The starting design was an antibody Fv, made of heavy (HC) and light (LC) variable domains, set against the strands and loops of a bacterial DUF6504 domain-containing protein. Every structure and every shift in binding described here came from computation, not experiment.

Target sequence: MKFICEKIKVNYNPQGFDIKSFVWRNREYIIREIISTWQDWKFPDTLSGKRTWLQRYHRNYFVVKTDTDEVFELYLDRKGNRRDWVLLKKLS

Starting design: VH: QVQLVQSGAEVKKPGASVKVSCKASGYNFTDSDMNWVRQAPGQGLEWIGWINPKNGNTKYNEKFKGRVTMTRDTSISTAYMELSRLRSDDTAVYYCATLILNYLTNTFYWGQGTLVTVSS VL: DIQMTQSPSSLSASVGDRVTITCKASQNIRAFLAWFQQKPGKAPKALIYSATKLQSGVPSRFSGSGSGTDFTLTISSLQPEDFATYYCQQRFTSPYTFGQGTKLEIK

Structure prediction before any mutation:
Amino acid sequence: MKFICEKIKVNYNPQGFDIKSFVWRNREYIIREIISTWQDWKFPDTLSGKRTWLQRYHRNYFVVKTDTDEVFELYLDRKGNRRDWVLLKKLS
Amino acid sequence: QVQLVQSGAEVKKPGASVKVSCKASGYNFTDSDMNWVRQAPGQGLEWIGWINPKNGNTKYNEKFKGRVTMTRDTSISTAYMELSRLRSDDTAVYYCATLILNYLTNTFYWGQGTLVTVSS
Amino acid sequence: DIQMTQSPSSLSASVGDRVTITCKASQNIRAFLAWFQQKPGKAPKALIYSATKLQSGVPSRFSGSGSGTDFTLTISSLQPEDFATYYCQQRFTSPYTFGQGTKLEIK
């Protein structure tokens, strides 16, 4: 297992939400399997059950197998209106 | 509707080669790897390798390295597996199989199998 | 290579029984495991993908559990059509090895 923690570009299937591939260091990785997905819903809440404008982080995590026979963990970081994809670590 | 249709049964002599075809329909052929798996009579399943139809890259089980070649023809959505220097213990049913990712689901599809008999 | 060991190798059970079949990986494969059913003369049919997820069209009496190295396929109430051989396969790293199989017979 190796931590990477780098922003990546994710390409989507033209007809849906499903991720097709990502680009990391000028190489495109085609996603062949999605093994698990989860969300980090535990935002710190400084106001009685309400989210603060400073703590609108929500992450969607994916464990995927690529056409290179490698296994990666990546996440979509949902900060306000921004959508940043991060390649977090290589698991294989 | 996804379908994998394989070529017919073959009888070969030791030392010959066999080339099994697998024609895919009902999905974009280059969007998933084509796997080959065999099963000797009364035995379990054995993974042979895969081919990435988009670029032709392959990964082979080391047991078959030097004897197996996987190719494809994207114009007719067909994958091929060729096994050379056949031995009697290569007698098996050979399957093609693919795993198609659709949204968050993985769906397996298998060909009907091709019996290859190697006998002197 | 990752070795996949199924237990038991064969099993006799009656209609209505709860049946469990286990699969152990020689190293951590996370959830990269599939379960297949095969009837004589037929191609394998997928039951479970990603260790726990039911394949479309598969009856809900089938379930998968486990992660890491220890995995279980469960049939909650055995039916006559469940008489078959069952295989696990790891897909974490190539070669994508299968277990040796578990033959389920009617008692």

Numbering runs sequentially along each chain; binder residues are marked HC or LC, and unmarked residues belong to the target.

The Fv straddled the strand running from Arg32 to Ile35. HC Asp33 formed a salt bridge with Arg32, and LC Arg91 with Glu33. The heavy chain's third binding loop, CDR-H3, covered Ile34, while LC Phe32 lay against Ile35, Val63, Lys65 and Val71. Both chains reached Asp69.

## Round 1

HC W50Q with LC A31L/S94Y greatly reduced predicted binding. HC Trp50 had rested against Asp69, LC Ser94 had hydrogen-bonded to it, and LC Ala31 had grazed Ile35. The variant could not be placed reliably, so disruption around Asp69 is only a possible explanation.

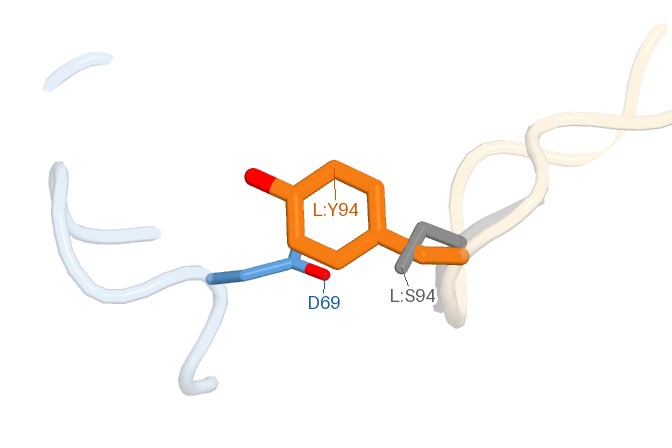
LC S94Y near Asp69, overlaid on the earlier pose, with the old side chain gray, the new one orange and target residues blue. Here and below, any dashes link polar atoms that lie close in one sampled model; only those that persist from model to model count as bonds in the text.

## Round 2

With HC Y103H/N106R, both in CDR-H3, predicted binding was reduced. HC Arg106 gained a salt bridge to Glu33 but gave up the asparagine's hydrogen bond to the Ile34 backbone. HC His103 lost the tyrosine's contact with Asp18, and HC Leu101 and HC Leu104 came away from Ile34. The new charge pair apparently could not make up for a looser loop.

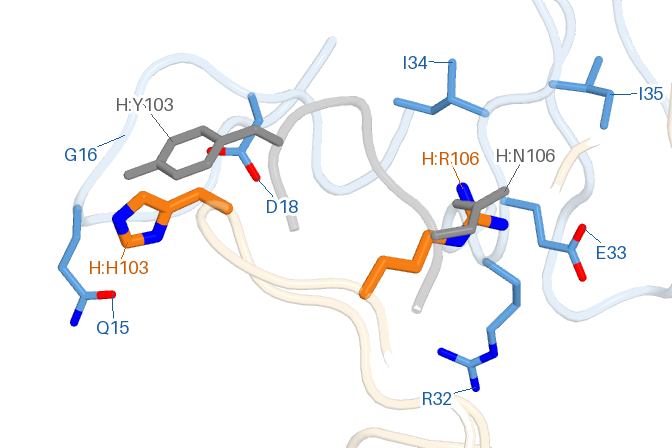
HC Y103H/N106R beside Asp18, Glu33 and Ile34.

## Round 3

HC W50F/L99K and LC F92I together reduced predicted binding. HC Phe50 still met Asp69, and HC Lys99 added a salt bridge to the leucine's contact with Glu33. In CDR-L3, however, LC Ile92 lost the phenylalanine's packing against Val71 and Ser92, along with the backbone hydrogen bond to Lys65. Several heavy-chain contacts also disappeared, perhaps adding to the cost.

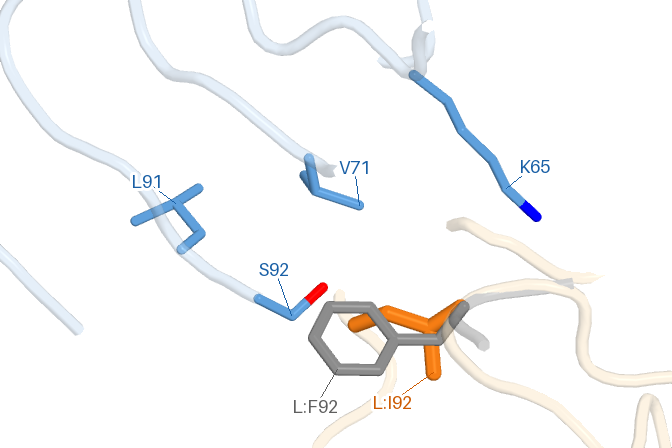
LC F92I among Lys65, Val71, Leu91 and Ser92.

## Round 4

After HC S32K/W50K/N52R, predicted binding was sharply reduced, and no dependable pose emerged. HC Ser32 had skirted Arg32, HC Asn52 had hydrogen-bonded to it, and HC Trp50 had covered Asp69. Long, positive side chains so close to an arginine may have been repelled, despite the acidic residues nearby.

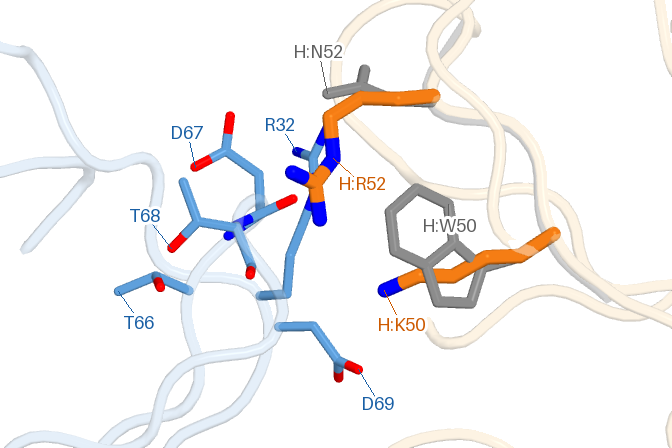
HC W50K/N52R overlaid on the earlier pose, near Arg32, Asp67 and Asp69.

## Round 5

HC Y103D with LC S50Y/T93K left predicted binding much reduced. An aspartate replacing HC Tyr103 would face the like charge of Asp18, and a tyrosine might crowd the spot where LC Ser50 skimmed Ile34 and Ile35. LC Thr93 had only brushed Lys65. Without a trustworthy pose, these explanations remained conjecture.

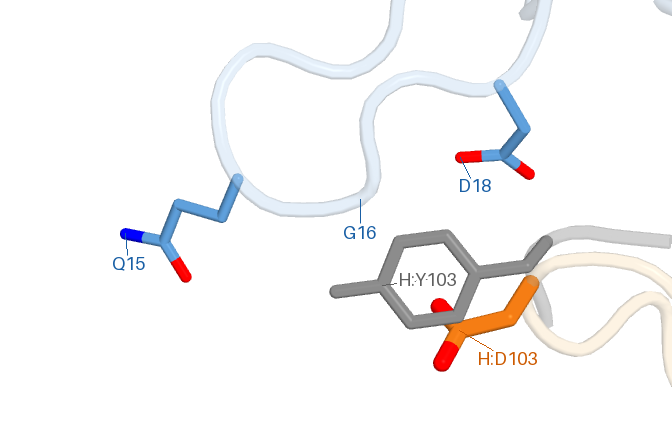
HC Y103D near Gln15, Gly16 and Asp18.

## Round 6

Pairing HC N106W with LC R91Q strongly reduced predicted binding and left the pose uncertain. The mutations removed the side chains that had bonded to the Ile34 backbone and to Glu33, respectively. A bulky indole and a neutral amide were probably poor substitutes at the center of the site.

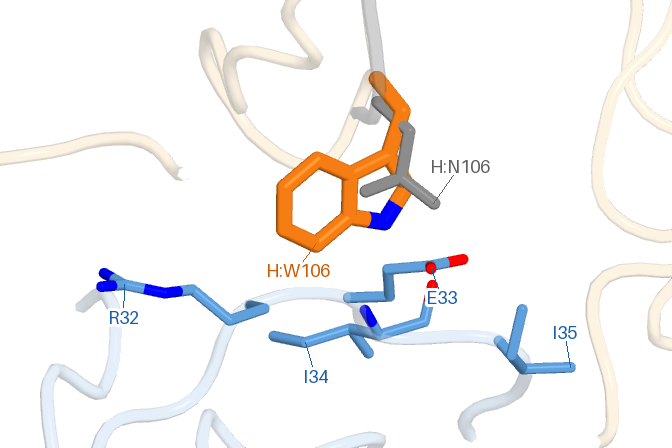
HC N106W overlaid on the earlier pose, along Arg32 to Ile35.

## Round 7

For HC S32D/W50Y with LC F32I, predicted binding was greatly reduced, with no convincing placement. The heavy-chain mutations altered a marginal contact with Arg32 and the ring against Asp69. LC Phe32, in CDR-L1, had spanned the largely nonpolar patch around Ile35, Val63 and Val71, which a smaller, branched isoleucine might cover poorly.

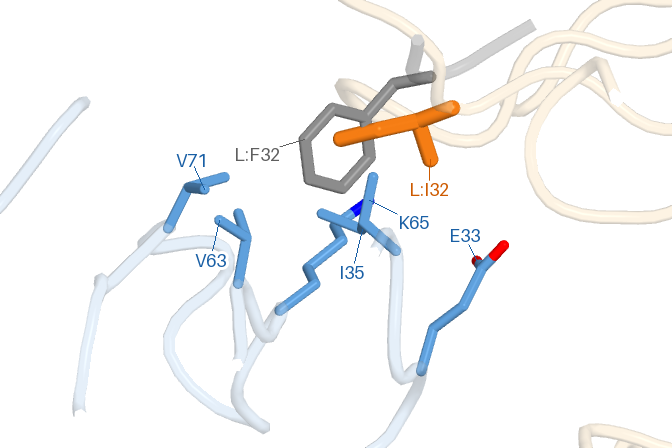
LC F32I facing Ile35, Val63, Lys65 and Val71.

## Round 8

HC L104A with LC S50R also reduced predicted binding heavily. Alanine shortened a side chain that had packed against Ile34, while arginine put bulk and charge where serine had just reached Ile34 and Ile35. Either could have unsettled this nonpolar stretch, but the modelled pose was too uncertain to tell.

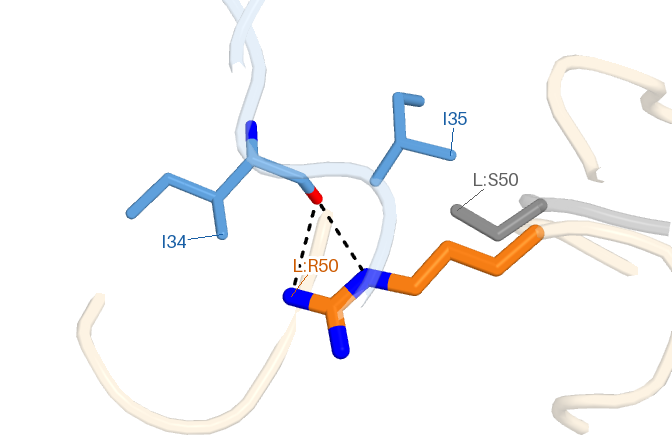
LC S50R beside Ile34 and Ile35.

## Round 9

The combination of HC T30S and LC F32R/K53R gave greatly reduced predicted binding and no reliable pose. HC Thr30 and LC Lys53 had been only lightly engaged, with Arg32 and Ile35 respectively, and their replacements were conservative. Suspicion therefore falls on LC F32R, which would bring a positive charge onto nonpolar residues and next to Lys65.

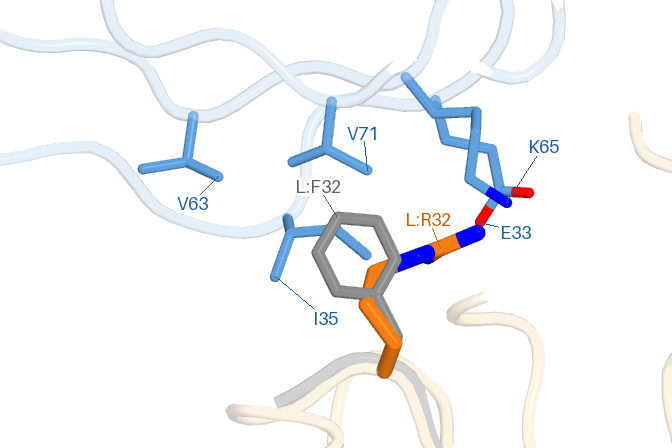
LC F32R overlaid on the earlier pose, near Ile35, Val63, Lys65 and Val71.

## Round 10

HC D33Q/N106I markedly reduced predicted binding, again leaving the placement unresolved. HC Asp33 had paired with Arg32, and glutamine, though polar, may have been too long for that spot. The isoleucine side chain could not supply the hydrogen bond that HC Asn106 had made to the Ile34 backbone.

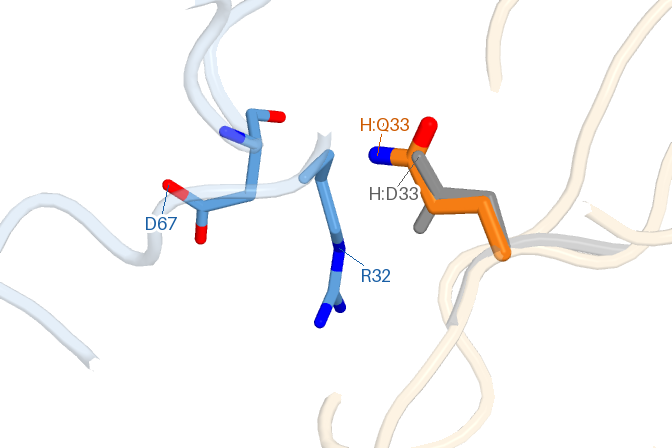
HC D33Q overlaid on the earlier pose, near Arg32 and Asp67.

## Round 11

HC K54R with LC R30Y improved predicted binding, and this variant replaced the starting design as the running best. The contacts do not explain the gain: HC Arg54, in CDR-H2, grazed Ile30 as the lysine had, and LC Tyr30, in CDR-L1, lay against Leu91 as the arginine had. An aromatic ring may suit that leucine better, but neither mutation was tested alone.

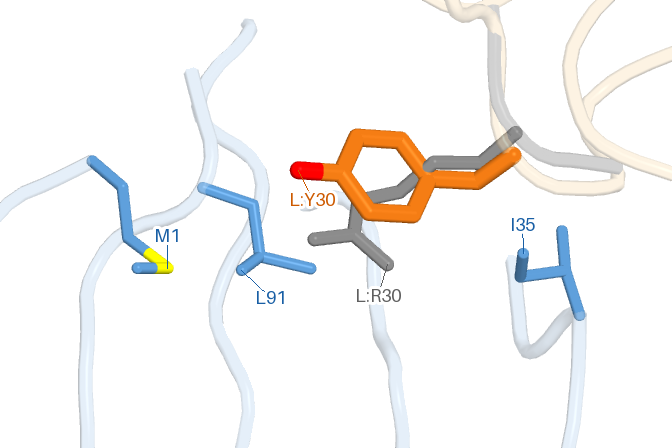
LC R30Y near Met1, Ile35 and Leu91.

## Round 12

Adding HC N52D/L104M left predicted binding essentially unchanged, so neither mutation was kept. In the running best, HC Leu104 made only glancing contact with Asp18 and Ile34; the longer, flexible methionine packed against both and reached Phe62. LC Tyr49 and LC Ser50 also gained hydrogen bonds. HC Asp52, however, lost the asparagine's bond to Arg32 and sat near the like-charged Asp67. Gains and losses may have cancelled.

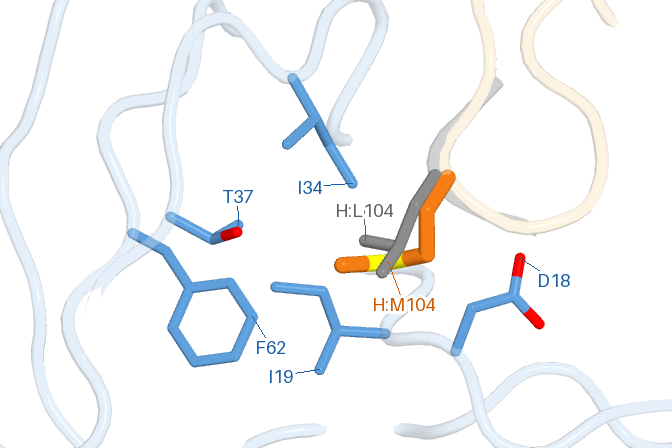
HC L104M near Asp18, Ile34 and Phe62.

## Round 13

With HC D33V and LC A31G, predicted binding was reduced relative to the running best. Valine removed the salt bridge and scarcely reached Arg32, while the glycine brushed Ile35 much as the alanine had. Losing a polar partner for Arg32 seems the likelier cause.

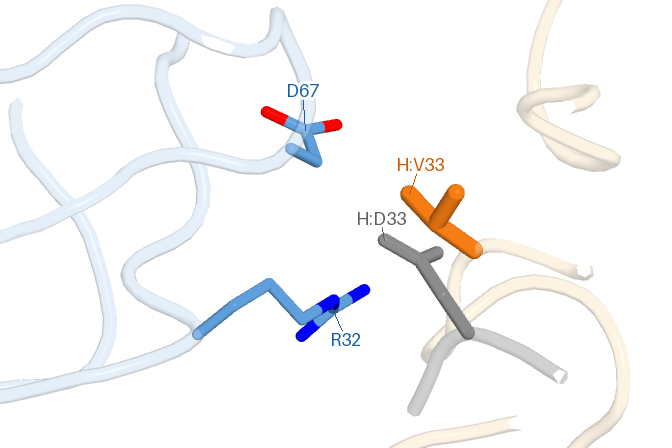
HC D33V beside Arg32 and Asp67.

## Round 14

LC K53N/R91L severely reduced predicted binding. LC Leu91 kept the backbone hydrogen bond to Lys65 but lost the salt bridge to Glu33, and HC Asn106 also drew away from that glutamate. LC Asn53 gave up only a faint contact with Ile35. Together with round 6, this suggested that the charge of LC Arg91 mattered.

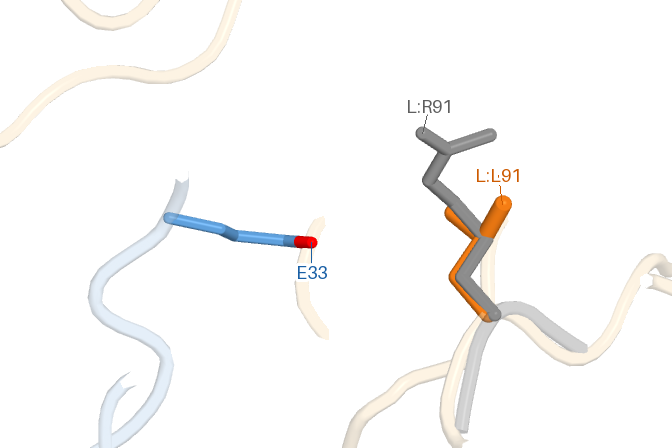
LC R91L facing Glu33.

## Round 15

HC S32A/D33N/L104M improved predicted binding, and all three mutations entered the running best. HC Ala32 stayed at the fringe of Arg32, while HC Asn33 exchanged the salt bridge for a hydrogen bond, showing that a charge there was dispensable in this combination. HC Met104 again packed against Asp18, Ile34 and Phe62. Nearby, HC Asn52 bonded to Asp67, HC Arg54 settled against Ile30, and LC Ser50 bonded to the Ile35 backbone. Fuller packing without the repulsion seen in round 12 plausibly helped, though no mutation was isolated.

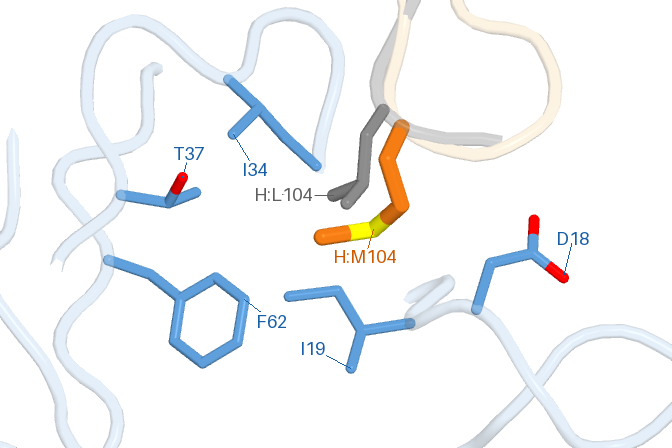
HC L104M with Asp18, Ile19, Ile34, Thr37 and Phe62.

## Round 16

HC Y103L with LC Y30T/F32L reduced predicted binding. The heavy-chain change affected only marginal contacts with Gln15 and Asp18. LC Thr30 no longer held Leu91, and LC Leu32 kept Ile35 and Val71 but lost Val63 and Lys65. LC Phe92 also lost its backbone bond to Lys65. The smaller side chains seemed to leave this surface underfilled.

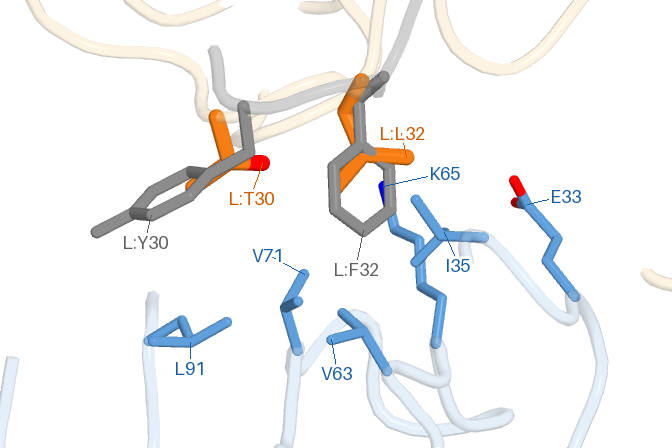
LC Y30T/F32L near Ile35, Val63, Lys65, Val71 and Leu91.

## What the target wants

The best design overall came from round 15 and carried HC S32A/D33N/K54R/L104M and LC R30Y. Its predicted binding was greatly improved over the start, and its interface was modelled with confidence, including a salt bridge from HC Arg54 to Glu28.

Final design: VH: QVQLVQSGAEVKKPGASVKVSCKASGYNFTDANMNWVRQAPGQGLEWIGWINPRNGNTKYNEKFKGRVTMTRDTSISTAYMELSRLRSDDTAVYYCATLILNYMTNTFYWGQGTLVTVSS VL: DIQMTQSPSSLSASVGDRVTITCKASQNIYAFLAWFQQKPGKAPKALIYSATKLQSGVPSRFSGSGSGTDFTLTISSLQPEDFATYYCQQRFTSPYTFGQGTKLEIK

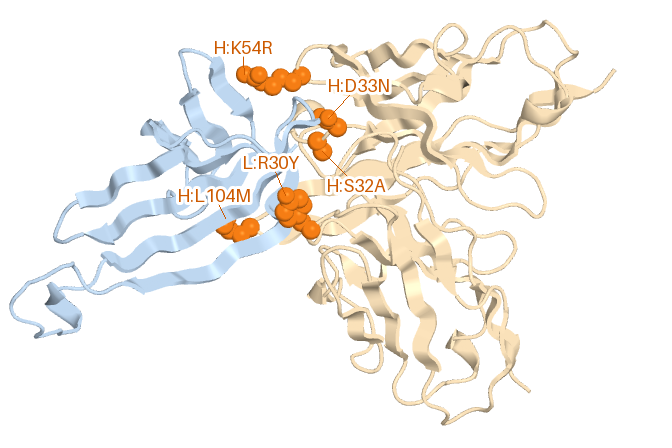
The whole final complex, with the target pale blue, the binder pale orange and side chains that differ from the start as orange spheres.

Because mutations were always combined, preferences at single positions remain inferences. Along the central strand, the predictions favored short polar side chains at HC 33 and HC 52 for Arg32, arginine at LC 91 for Glu33, and asparagine at HC 106 for the backbone. On either side, they favored broad nonpolar coverage: HC Leu101 and HC Met104 over Ile34, and aromatic rings at LC 30, LC 32 and LC 92 across Ile35, Val63, Val71 and Leu91. HC Trp50 and LC Tyr96 served Asp69, and a small serine at LC 50 suited the Ile35 backbone.

The predictions argued against shrinking those rings, enlarging LC 50, placing like charges beside Asp18, Arg32, Lys65 or Asp67, and pursuing extra salt bridges to Glu33 at the expense of existing packing and hydrogen bonds.